Q: A lone tyrosine sits in this site, on a strand beside leucine-rich helices. The target is the bacterial addiction module toxin RelE: MTLTTLYSGQEYIISALIINRHCLVQEFLLGLDKQSEVQILSLLKRTGDNGPSINGEKFKHLKGKIYELKTRTGVRVLSFFGEGKSLILTHGFFKPSKKKLQFEIGKAAEWEKTYQEHIKTQKKEKR

The starting design is a helical minibinder: SEERERIRRIFEALSDLLSLAITEAIRLGAVDEFREALDLRMAAREFYGSVESLEEARRAEEEFRREIERIRERLRRKQ

What is the evidence?

A: Every structure and binding effect here is computed, and none is measured experimentally.

Q: The first step is Leu38Ile, in the binder's second helix. Leucine touches target Gln26 and Leu30, and its backbone hydrogen-bonds to Gln26. What happens?

A: Predicted affinity falls. Isoleucine touches both residues but loses the hydrogen bond, perhaps because branching near the backbone alters the fit. The starting design remains the baseline, which changes only when a step improves on it.

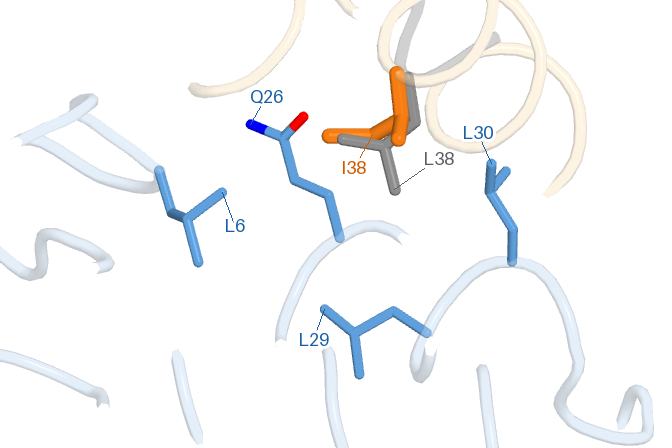
Leu38Ile near target Gln26 and Leu30, with the old side chain gray, the new orange and target residues blue. In every panel, a dashed line is a polar contact in that particular model; the text counts only contacts that most of the models share.

Q: What about Ile26Gln, Arg27Gln and Leu38Gln? On the first helix, Ile26 rests against target Tyr7, Leu44 and Lys45, while Arg27 grazes Tyr7 and Lys45.

A: Computed binding goes down sharply, and the binder cannot be placed reliably. Polar amides probably suit these hydrophobic contacts poorly.

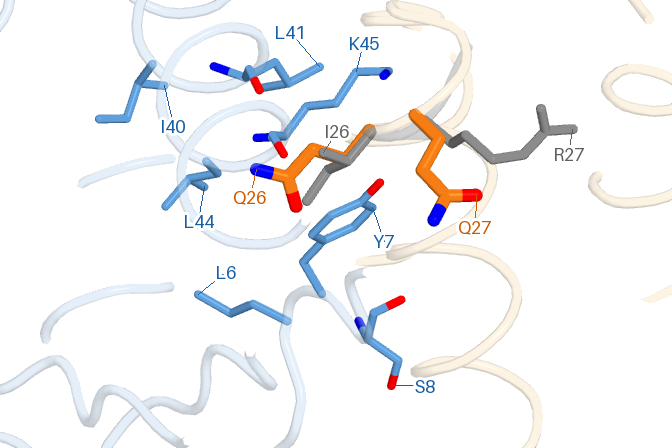
Ile26Gln and Arg27Gln, overlaid on the baseline pose, near target Tyr7, Leu44 and Lys45.

Q: And Ala30Arg, Phe34Met and Leu38Val? Ala30, in the binder's loop, skims target Leu41, which Phe34 presses against.

A: The combination is predicted to be strongly deleterious. No dependable binding arrangement emerges, so contacts cannot identify the cause.

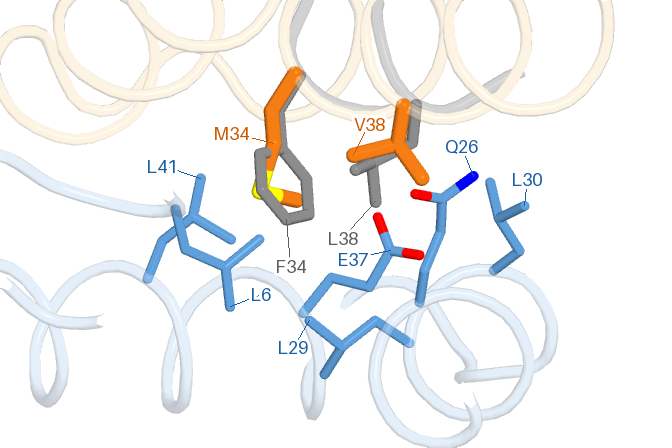
Leu38Val and Phe34Met, overlaid on the baseline pose, near target Leu30 and Leu41.

Q: Arg41His replaces a second-helix arginine that hydrogen-bonds to target Thr4 and the Thr5 backbone. How does it fare?

A: Predicted affinity rises, making this the baseline. Histidine only brushes target Thr4 and Gln26, but binder Arg35 gains a bond to the target's Leu32 backbone, while Asp39 and Met42 reach target Leu30 and Glu27, respectively. The shorter side chain may let the helix settle better.

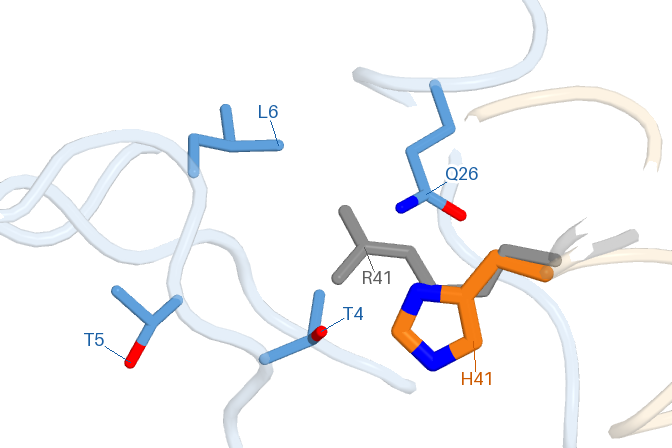
Arg41His near target Thr4, Thr5 and Gln26.

Q: What does Ile26Met do, where isoleucine meets target Tyr7, Leu44 and Lys45?

A: Predicted affinity decreases greatly. Methionine keeps those neighbors, but binder Ser19 and Thr23 lose their hydrogen bonds to the target strand's backbone. Its extra length may displace the first helix.

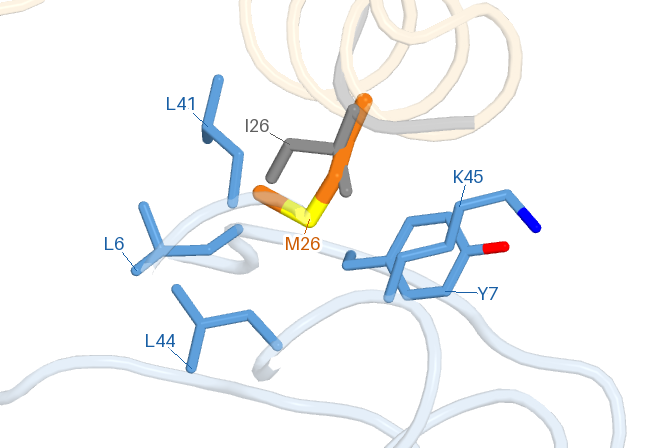
Ile26Met near target Tyr7, Leu44 and Lys45.

Q: Consider Ile22Val, Arg45Ile and Gly49Ala. Ile22 contacts target Leu6. On the second helix, Arg45 touches target Ile18 and hydrogen-bonds to Gln26 and the Arg21 backbone, while Gly49 scarcely reaches Arg21.

A: This is expected to be a weaker binder. Val22 retains target Leu6, and Ile45 and Ala49 lie against Arg21. Losing arginine's hydrogen bonds may contribute.

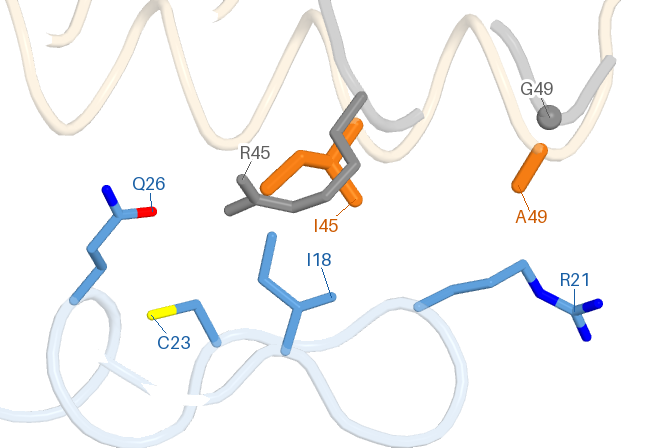
Arg45Ile and Gly49Ala near target Ile18, Arg21 and Gln26.

Q: What of Thr23Tyr, Arg27Phe and His41Phe? Thr23 sits against target Tyr7 and Ser8, bonding to the latter's backbone; the others make glancing contacts.

A: Computed binding drops steeply, with no trustworthy placement. The bulky rings might crowd the target strand.

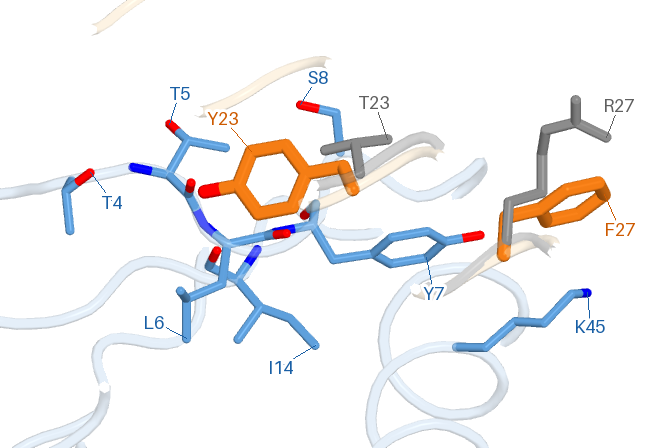
Thr23Tyr and Arg27Phe, overlaid on the baseline pose, near target Tyr7 and Ser8.

Q: And Arg45His alone, where arginine spans target Ile18, Arg21 and Gln26?

A: It is predicted to be strongly deleterious. Histidine keeps only the Ile18 contact, probably lacking the reach for arginine's hydrogen bonds.

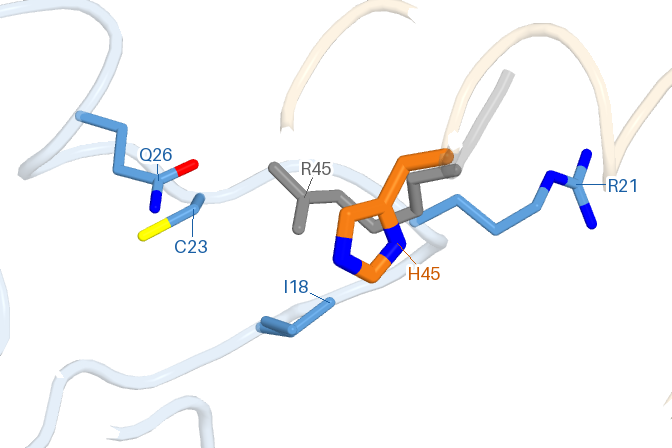
Arg45His near target Ile18, Arg21 and Gln26.

Q: How about Arg27Ile, Arg35Lys and Arg45Gln? Arg35 forms a salt bridge with target Glu37 and bonds to the Leu30 and Leu32 backbones.

A: Predicted affinity falls. Ile27 meets target Tyr7, and Lys35 keeps the salt bridge but loses the Leu30 bond. Gln45 only skims target Ile18 and Arg21. Reduced hydrogen bonding is a plausible cause.

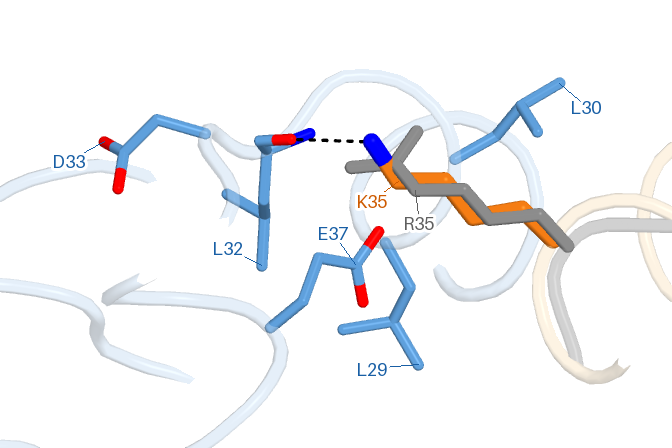
Arg35Lys near target Leu30, Leu32 and Glu37.

Q: Ile22Leu moves a methyl branch in the first-helix residue touching target Leu6. Does that matter?

A: It is predicted to be beneficial and joins the baseline. Leucine itself only grazes target Thr5, Leu6 and Gln26, but binder Ile26 gains target Leu41, and Leu38 gains target Leu29. Removing the branch beside the backbone may help neighbors settle.

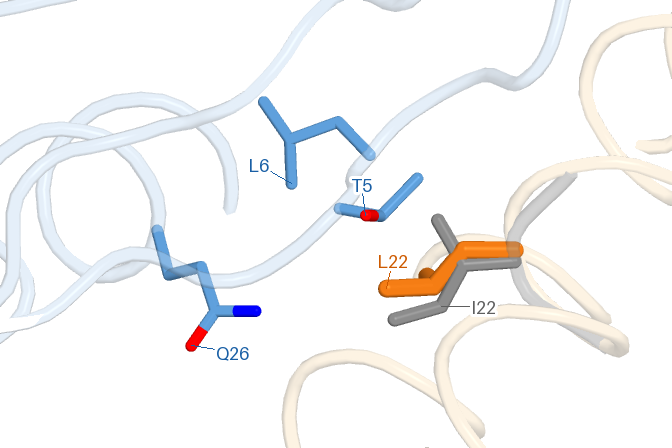
Ile22Leu near target Thr5, Leu6 and Gln26.

Q: What about Ser19Arg, Thr23Glu and Arg35Lys? Each original residue bonds to target backbone: Ser19 at Thr5, Thr23 at Ser8, and Arg35 at Leu30 and Leu32.

A: Computed binding goes down. Arg19 and Glu23 lose their backbone bonds, although Glu23 still bonds to Ser8, and Lys35 loses the salt bridge. Short hydroxyl side chains may fit the strand better.

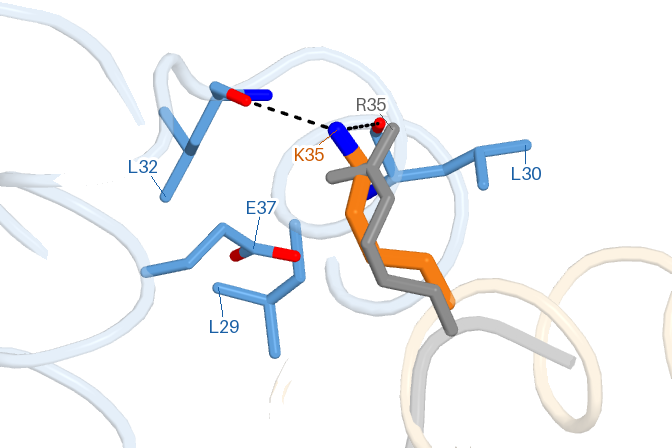
Arg35Lys beside target Leu29, Leu30, Leu32 and Glu37.

Q: Asp39Lys, Met42Lys and Gly49Ser change the second helix. Asp39 touches target Leu30, Met42 meets Gln26 and Glu27, and Gly49's backbone now bonds to Arg21. The result?

A: Predicted affinity increases, and all three enter the baseline. The new residues contact target Leu30, Glu27 and Arg21, respectively, while binder Arg27 and Arg45 gain bonds to target backbone. Positive charge near Glu27 may help, though no substitution is isolated.

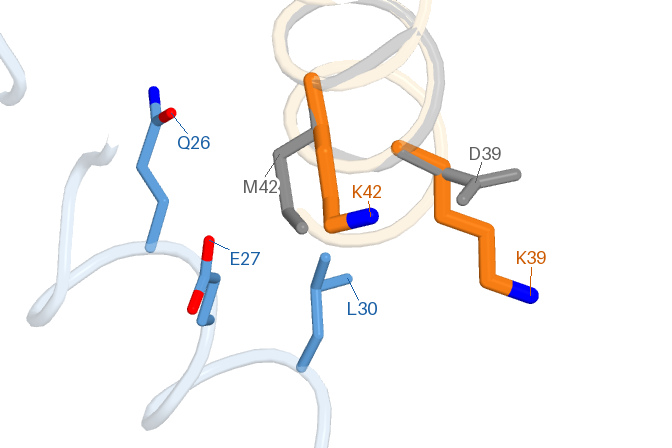
Met42Lys and Asp39Lys near target Gln26, Glu27 and Leu30.

Q: And Leu22Ala, with leucine now resting against target Leu6?

A: It is predicted to be neutral, so leucine stays. Alanine hardly reaches Leu6, suggesting that bulk matters little here.

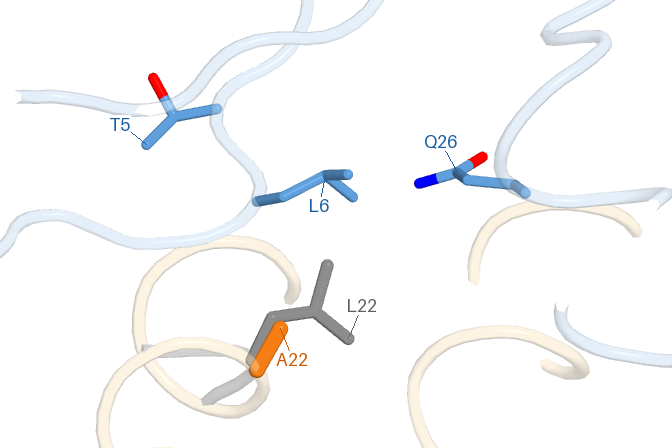
Leu22Ala near target Thr5, Leu6 and Gln26.

Q: What follows from Ser19His, Arg35Asn and Arg45Glu, where the existing target partners include Thr5, Glu37 and Gln26, respectively?

A: This is expected to be a much weaker binder. His19 bonds to target Thr4 and Asn35 to Glu37, but the salt bridge and these positions' bonds to target backbone disappear. Glu45 merely brushes Ile18. Lost reach and positive charge probably contribute.

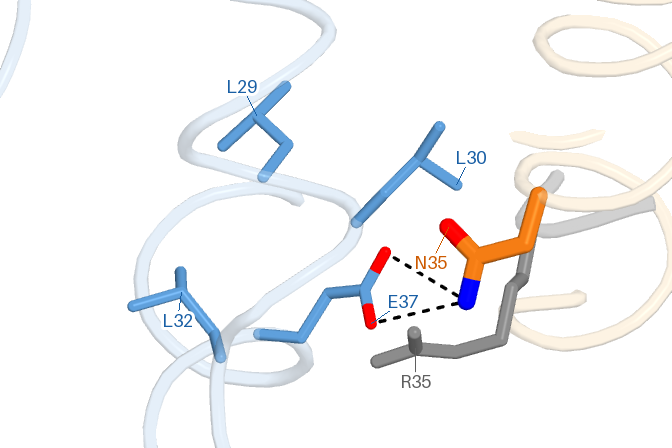
Arg35Asn near target Leu30, Leu32 and Glu37.

Q: And Thr23Ile, Ile26Trp and Arg35Tyr? Thr23 and Arg35 bond to target backbone, while Ile26 nestles among target Tyr7, Leu41, Leu44 and Lys45.

A: Predicted affinity falls sharply, leaving the binder's position uncertain. Tryptophan may be too large, and the other substitutions remove a hydroxyl and a charge used at the interface.

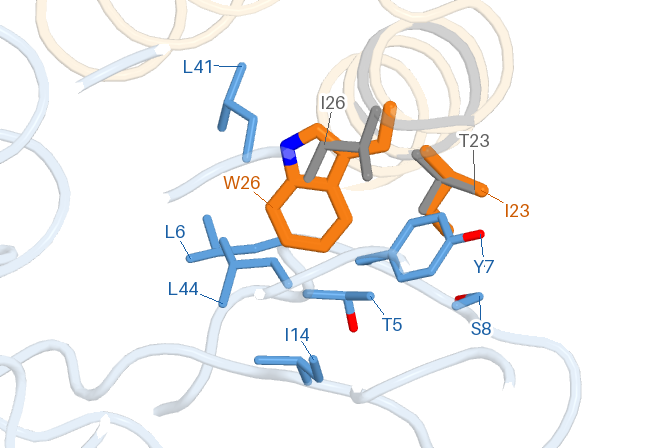
Ile26Trp and Thr23Ile, overlaid on the baseline pose, near target Tyr7, Ser8 and Leu44.

Q: What about Leu22Phe, Asp32Glu and Arg45Ile? Leu22 touches target Leu6, Asp32 forms a salt bridge with target Lys34, and Arg45 bonds to Arg21 and Gln26.

A: Computed binding is about unchanged, and the baseline stands. Phe22 keeps Leu6, Glu32 has no lasting partner, and Ile45 leans on Arg21 without hydrogen bonds. The contacts do not explain why these losses are tolerated.

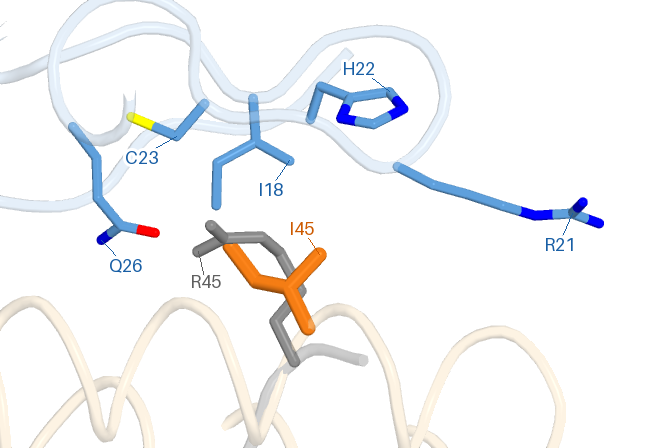
Arg45Ile near target Ile18, Arg21 and Gln26.

Q: How does Lys42Tyr fare, replacing the lysine against target Glu27?

A: It is predicted to be neutral, so lysine stays. Tyrosine also contacts Glu27, suggesting that positive charge is not essential here.

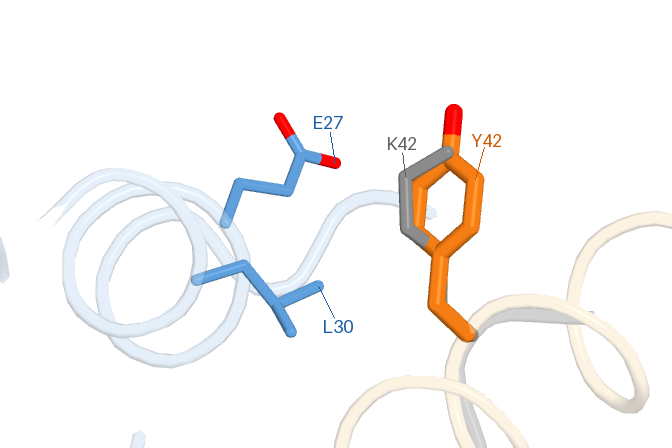
Lys42Tyr near target Glu27 and Leu30.

Q: Which design is best overall?

A: The one carrying Ile22Leu, Asp39Lys, Arg41His, Met42Lys and Gly49Ser. Its interface is confidently modelled, and it is expected to be a much stronger binder than the start.

Its sequence is: SEERERIRRIFEALSDLLSLALTEAIRLGAVDEFREALKLHKAAREFYSSVESLEEARRAEEEFRREIERIRERLRRKQ

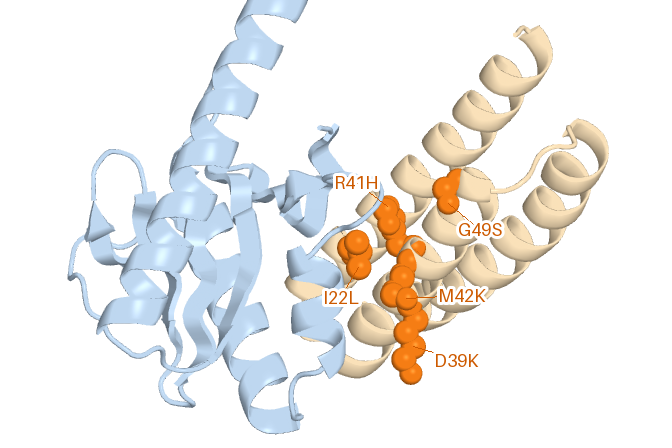
The final complex, with the target pale blue, the binder pale orange and substituted side chains as orange spheres.

Q: What does this target want from a binder?

A: The predictions favor a hydrophobic center bordered by hydrogen bonds to target backbone. Binder Ile26, Val31, Phe34 and Leu38 cover the patch around target Tyr7, Leu29, Leu30, Leu41 and Leu44. Shape matters there, since even Ile26Met or Leu38Ile lowers predicted affinity.

At the border, they favor small hydroxyl residues at binder positions 19 and 23, along the target strand, and arginine at 35, reaching both Glu37 and nearby backbone, although that evidence comes from combined substitutions. At 45, arginine is clearly preferred to histidine, while isoleucine is tolerated in one combination.

Histidine is favored over arginine at binder position 41. Position 22 accepts varied sizes, apparently best without a branch beside the backbone, and 42 takes lysine or tyrosine. Lys39, Lys42 and Ser49 are supported as a group. The predictions argue against making the center polar, crowding the strand with large rings, or replacing several backbone-bonding residues at once.